# Editing a minibinder against a DUF3805 domain-containing protein

The target was a DUF3805 domain-containing protein from Bacillota.

Target sequence: MRQNEKKYLFEGWFSIYIPETWEYSVDEDLLTIHSKTNAQGVLQISFFHRKEIEESIRDTADKHLNKFLDQYDVLVDVNTYKIIESPYHIVATASGSYEGEFIKVWTIVNENKMLLVTYISPNKSKELSKATDIVYSINFDTRET

Starting binder, 90 residues: QLARIVAELLPLINERAEIRQNSPPGDPEAKAAIRAINRAIRELQQERHKIMVEFMGPDYISPSAGMTPEEKEELRRKYGGANAEDAAAQ

Modelled complex:
């Protein structure tokens, strides 16, 4: 856990760690995150509940990632395509170029939740590593005892 | 459409940051400017959300779709964040 981060609990959604030098806003089921000053890009997280779906969460994550990349004509850097499996959720991710800008996309899926996440910036920026750390801090287990 | 939304969001976000950094605390002109910027940001966020709802399709549910306007405003207040300032004054 990085020392200069704050944990936010979005009840019914997930918990997430956001650096103190970054800020966020919520409207409907969209969390928008960016640097407080001189932001180079925008991290956006769209949150959905999954209905009854027969697909595995791995296939769901991969399918929706590829649907996104195809529908938006993302010029994918094939070396960035990755599926990250954990006991509680699956992440599918890729990055590339979208309408002349940099994009990184994640689909994050568990049994009943789906996140579609984008980081878009005019150019690939140093912020990407911080944006990536924020995304990987997402935890669907928001229960407290 | 998503690239355009971010291209419009970034100048607004950075203008808001500049106003906050360069304005005295409580400056009414800065406050009014930030409220206008926050409304513009909210409109872009809502446009993004609508696009993503259409993209995901009928097997996915936006939890806020069943909320009243009052419930949506309470959610914005509860979570706070950079746009909280365009809520009604206390």

All structures and effects on binding described here were computed predictions, plausible estimates rather than measurements.

## I13→V, R48→K and D59→V

The design carrying I13→V, R48→K and D59→V was predicted to associate about as readily as its parent, the starting binder. In helix 1, V13 still lay against target H34. In helix 2, K48 kept arginine's hydrogen bonds to target Q44 and T118 but not S46, while loop residue V59 lost the backbone pairing with target K51. These losses appeared tolerable, and the parent was retained.

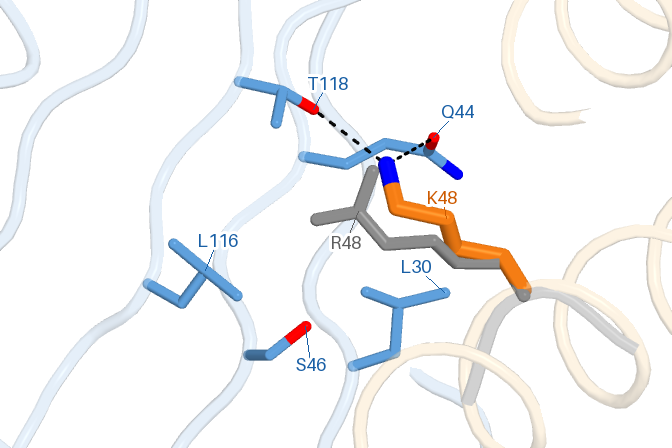
R48→K beside target L30, Q44, S46 and T118, with the old side chain gray, the new one orange and target residues blue. Each close-up shows one of several predicted models, with close polar atoms joined by dashes; only those that persist from model to model count as bonds in the text.

## R16→L, R42→H and I61→M

For this binder, R16→L, R42→H and I61→M together hindered predicted binding, and were discarded. Leucine could not reproduce the salt bridge from helix 1 to target E23. Loop residue M61 kept its backbone bond to target H49 but no longer rested on K51. These losses may have outweighed a new hydrogen bond from H42, in helix 2, to target D27.

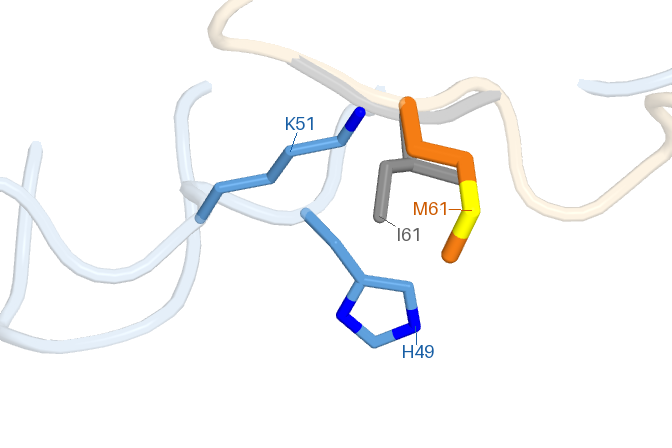
I61→M near target H49 and K51.

## L2→F and A3→S

The pair L2→F and A3→S was affinity-neutral in the prediction. At the start of helix 1, phenylalanine met the same aromatic target residues as leucine: F68, Y72 and Y98. S3 stayed against target Y98 and E99 and added a hydrogen bond to E101, without evident benefit. Neither edit was kept.

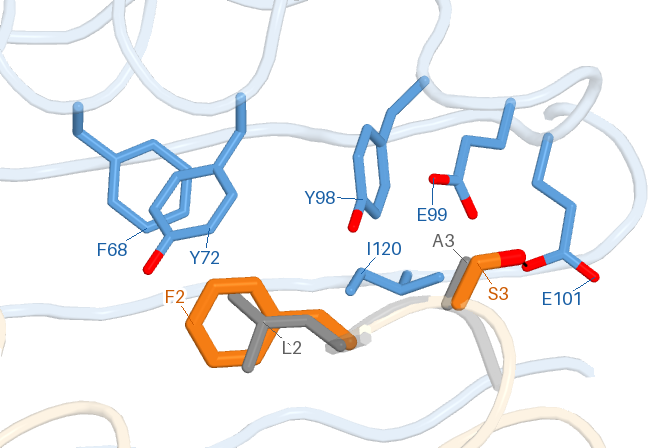
L2→F and A3→S among target F68, Y72, Y98, E99 and E101.

## Q21→R and R76→N

Q21→R and R76→N rendered the binder neither more nor less potent in its predicted binding, leaving the parent in place. R21, in helix 1, only grazed target T37. N76 gave up the salt bridge from helix 3 to target D27, but binder R42 formed one instead, perhaps compensating.

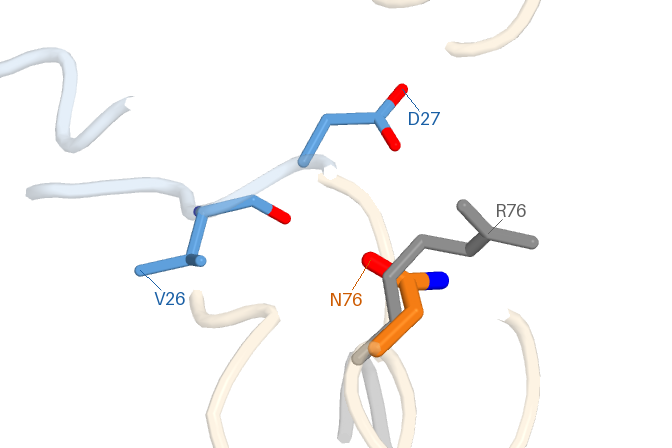
R76→N near target V26 and D27.

## R48→N and K78→R

When modelled, R48→N and K78→R appeared to leave binding unaffected, and were not adopted. The shorter N48 touched target L30 but lost the hydrogen bonds to Q44, S46 and T118, suggesting that this polar network was dispensable. In helix 3, R78 remained positive yet did not preserve the salt bridge to target E11.

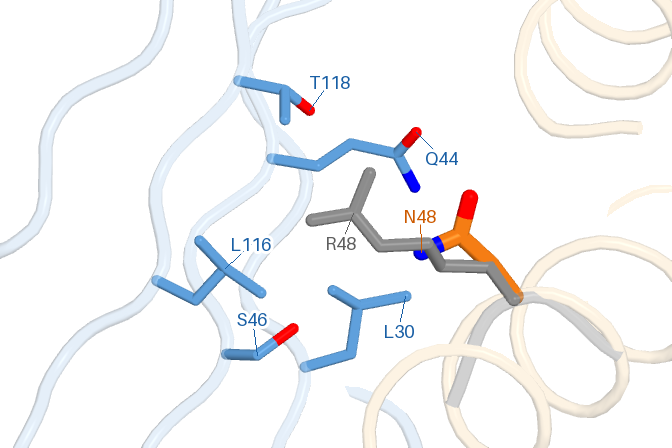
R48→N with target L30, Q44, S46 and T118.

## H49→N and Y79→W

With H49→N and Y79→W, the design was predicted to associate more readily, and it became the parent. In helix 2, N49 exchanged histidine's packing against target E28 and D29 for a hydrogen bond to E28. In helix 3, W79 lost tyrosine's bond to the target E11 backbone, but its larger ring extended the contact from F10 and V26 to E11 and W13. Broader nonpolar coverage was a plausible advantage, although neither edit was isolated.

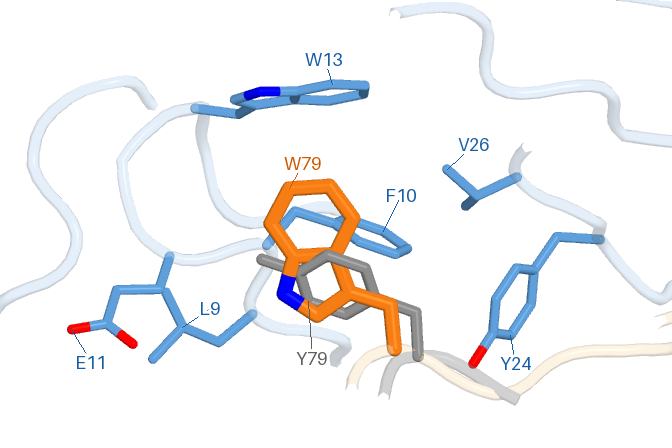
Y79→W among target F10, E11, W13, Y24 and V26.

## A3→S and S62→T

A3→S combined with S62→T was computed to be binding-neutral, so the parent stood. S3 again reached target E101. Loop residue T62 retained the hydroxyl bond to target D29 and added packing against D29 and F48, while binder V53 lost contact with F48, possibly an even exchange.

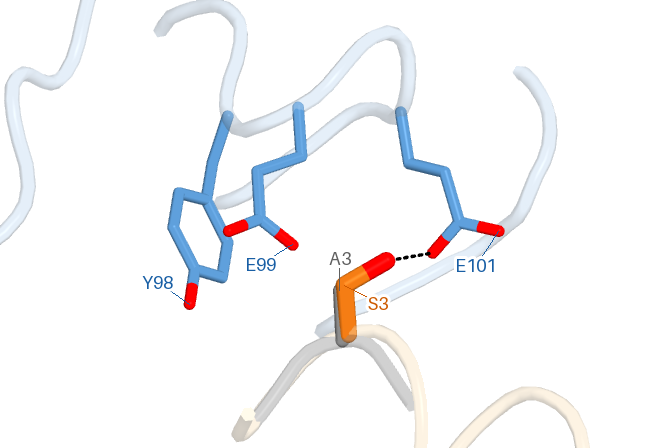
A3→S beside target Y98, E99 and E101.

## N49→H and W79→R

N49→H and W79→R were, by prediction, affinity-neutral and were not carried forward. H49 recovered its original contacts with target E28 and D29. R79 lost those with target E11 and W13 but still lay on F10 and V26, presumably through its long aliphatic stem. This cautioned against crediting the earlier gain simply to tryptophan.

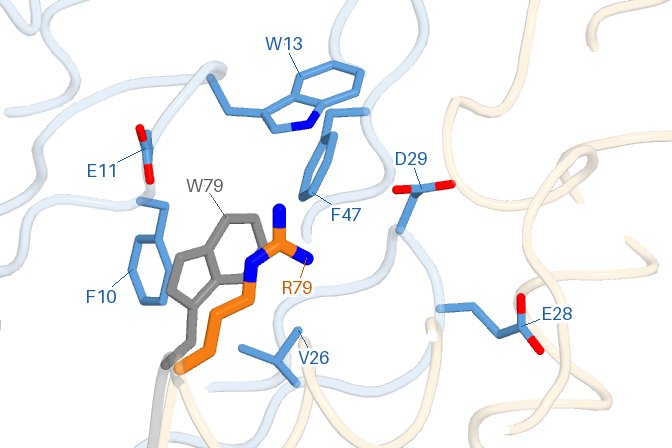
W79→R with target F10, E11, W13 and V26.

## N49→E, F55→M and N83→F

N49→E, F55→M and N83→F made the binder less potent in predicted binding, and all were dropped. E49 gained a hydrogen bond to target S46 but placed a negative charge near D29. In helix 2, M55 retained contact with target F68, Y72 and L116 but lost the ring's packing against K67 and Q71. F83, in helix 4, touched target S25 as asparagine had. Repulsion, reduced packing or both could have been responsible.

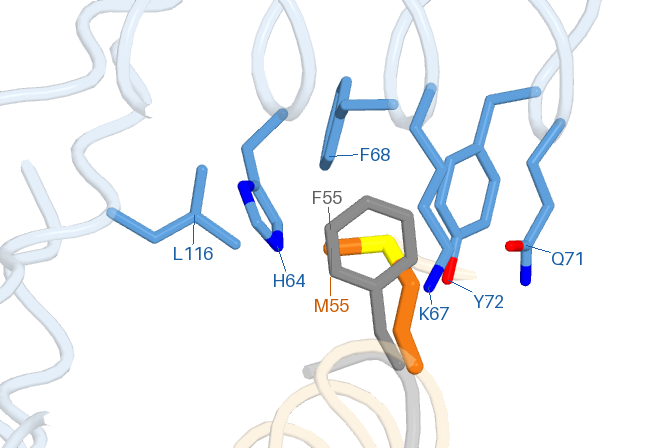
F55→M among target K67, F68, Q71, Y72 and L116.

## R48→M, L75→R and A82→I

Modelling suggested that R48→M, L75→R and A82→I enhanced binding, and this design became the parent. M48 kept the packing against target L30 and Q44 without arginine's hydrogen bonds. In helix 3, where leucine had made no lasting contact, R75 formed a salt bridge with target D29 and a hydrogen bond to the E28 backbone. In helix 4, I82 preserved alanine's contacts with target E23 and Y24. A positive charge facing the acidic loop offered an attractive explanation, though the credit could not be divided.

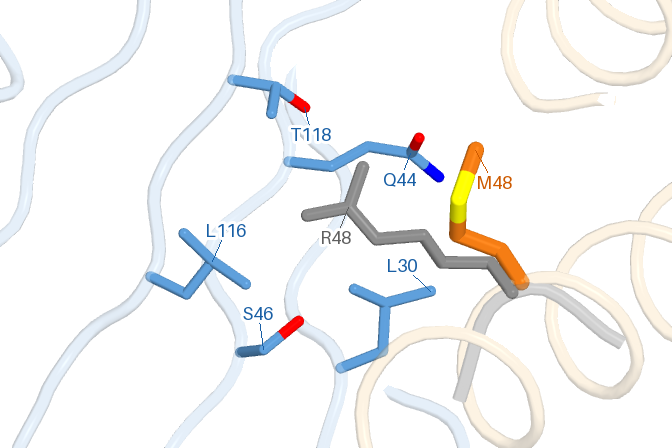
R48→M with target L30, Q44, S46 and T118.

## L9→K and S64→L

The design bearing L9→K and S64→L was predicted to associate far less readily, and was rejected. K9, in helix 1, bonded to target Q44 but put a charged residue against nonpolar V42. Loop residue L64 still touched target E28 and D29 but lost all of serine's hydrogen bonds to them. Either mismatch could have been costly, since charged groups are hard to shield from water without polar partners.

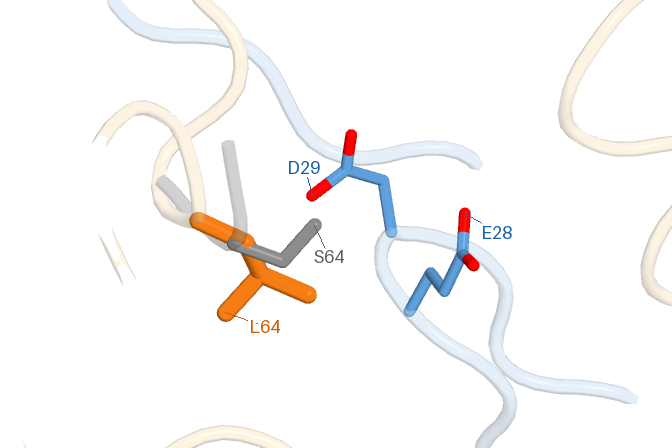
S64→L beside target E28 and D29.

## I13→M and Q46→R

I13→M and Q46→R proved binding-neutral in the model, and the parent continued. M13 reached target V42 as well as H34. In helix 2, R46 replaced a hydrogen bond to target D27 with a salt bridge. The apparently richer contacts brought no discernible advantage.

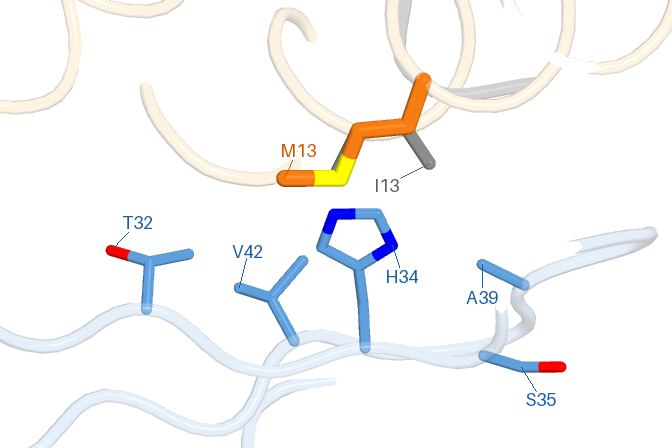
I13→M near target H34 and V42.

## Q1→N and G81→D

The prediction classed Q1→N with G81→D as affinity-neutral, and neither was retained. At the binder's terminus, N1 traded a backbone bond to target Y98 for a hydrogen bond to E99. Loop residue D81 lost its backbone bond to target Y24, but binder G80 supplied a replacement, which may have absorbed the change.

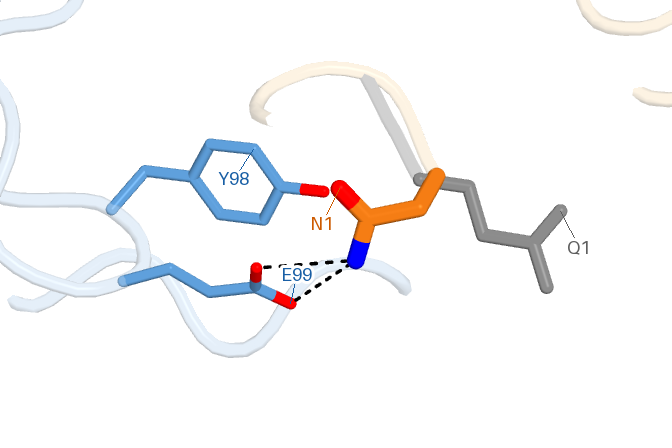
Q1→N beside target Y98 and E99.

## L10→I and N49→S

L10→I and N49→S left predicted potency much as it was, with no change of parent. In helix 1, I10 kept contact with target G41, V42 and P122 while losing A39 and Q40, so the branched isomer seemed sufficient. The smaller S49 largely withdrew from target E28.

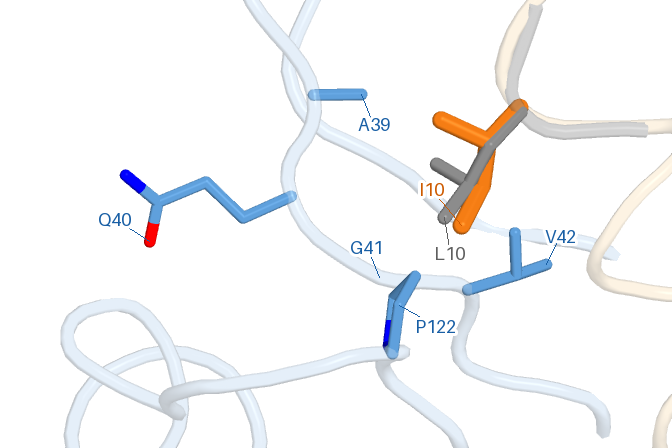
L10→I among target A39, Q40, G41, V42 and P122.

## N14→W and Q45→T

Modelled together, N14→W and Q45→T seemed to leave binding unchanged, and were set aside. In helix 1, W14 retained a hydrogen bond to the target A39 backbone but lost the bond to N38 and the packing against both. In helix 2, T45 bonded to target D27 instead of S25, suggesting some freedom in its choice of partner.

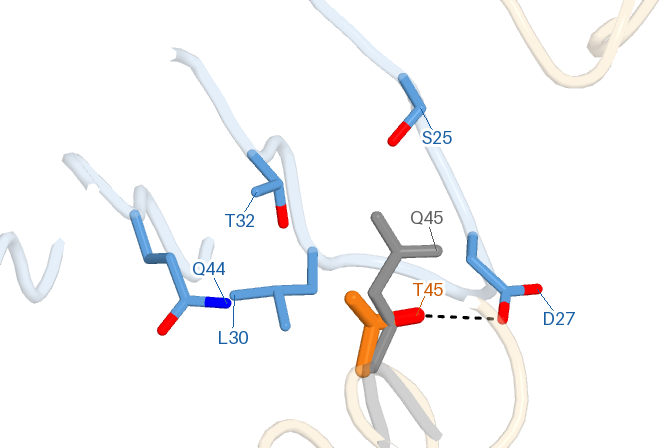
Q45→T with target S25 and D27.

## Q21→R and A65→D

The design with Q21→R and A65→D was expected to associate as readily as the parent, which was kept. Q21 had only brushed target T37, and loop residue A65 only D29. Neither replacement made a persistent contact, consistent with both positions being peripheral.

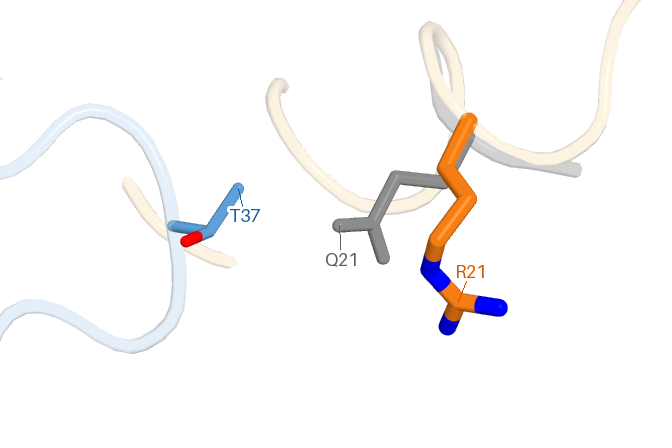
Q21→R near target T37.

## Y60→F and W79→F

Y60→F together with W79→F hindered binding in the prediction, and both were discarded. Loop residue F60 kept its packing against target F48, R50, H64 and M114 and added T60, but without a hydroxyl it lost the hydrogen bond to H64. F79 gained target F47 while losing E11 and the backbone bond to Y24. Binder S64 also disengaged from target E28. Because arginine had been tolerated at position 79, the loss of tryptophan was not a sufficient explanation, and the missing hydrogen bonds may have contributed.

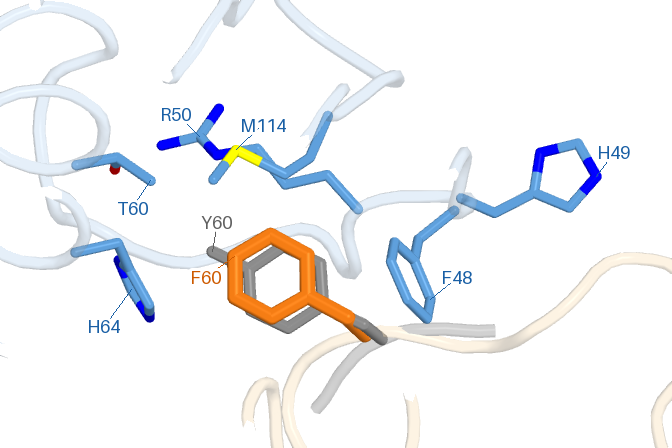
Y60→F among target F48, R50, T60, H64 and M114.

## L2→T and Q21→N

L2→T and Q21→N were affinity-neutral as computed, and the parent was retained. T2 hydrogen-bonded to target Y98 but gave up leucine's packing against F68, Y72 and Y98, while N21 remained marginal to T37. The contacts did not explain why this loss of packing cost so little.

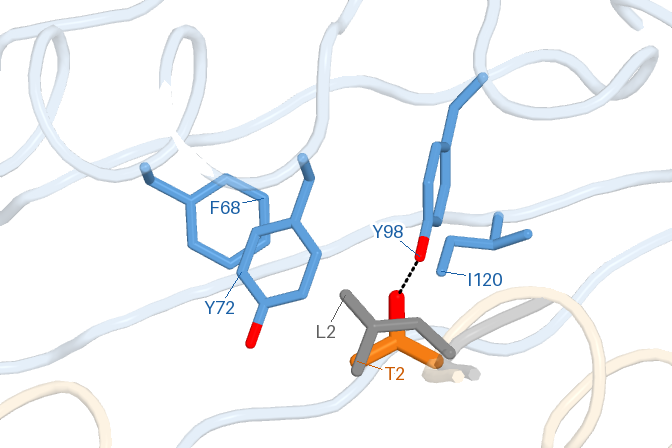
L2→T beside target F68, Y72 and Y98.

## The resulting design

The best design overall carried R48→M, H49→N, L75→R, Y79→W and A82→I. Its interface was predicted with confidence, and its computed binding surpassed that of the starting binder.

Final sequence: QLARIVAELLPLINERAEIRQNSPPGDPEAKAAIRAINRAIRELQQEMNKIMVEFMGPDYISPSAGMTPEEKEERRRKWGGINAEDAAAQ

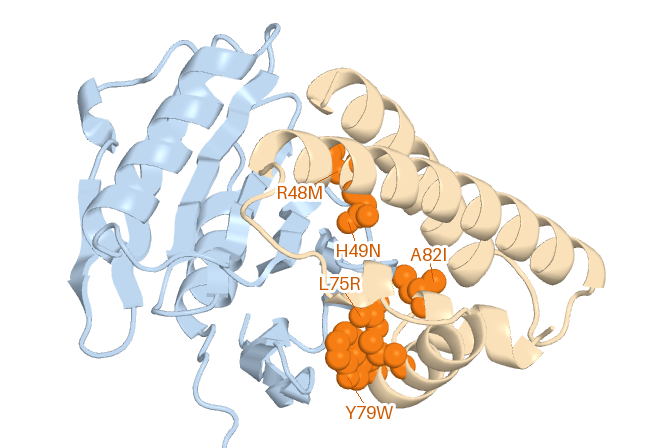
The whole final complex, with the target pale blue, the binder pale orange and side chains differing from the start shown as orange spheres.

## What the target wanted from a binder

Since edits always came in groups, these preferences were inferences. The predictions favored nonpolar packing from helix 1, with binder V6, L9 and L10 around target V42, and from helix 2, with M52, F55 and M56 across target F48, F68, M114 and L116. Of these, V6, M52 and M56 were never varied. They also favored tyrosine at binder position 60, able to pack and to bond to target H64, and a large side chain at 79 over target F10 and V26.

Acidic target residues were best met by positive or hydrogen-bonding partners: binder R16 for E23, and S64 and R75 for E28 and D29. Position 48 did not appear to need its charge, and positions 2, 3, 13 and 21 accepted varied side chains.

The predictions argued most strongly against combining lysine at position 9 with leucine at 64. They also disfavored designs that placed an acid at 49, gave up the ring at 55, removed the hydroxyl at 60 alongside phenylalanine at 79, or sacrificed the salt bridge at 16.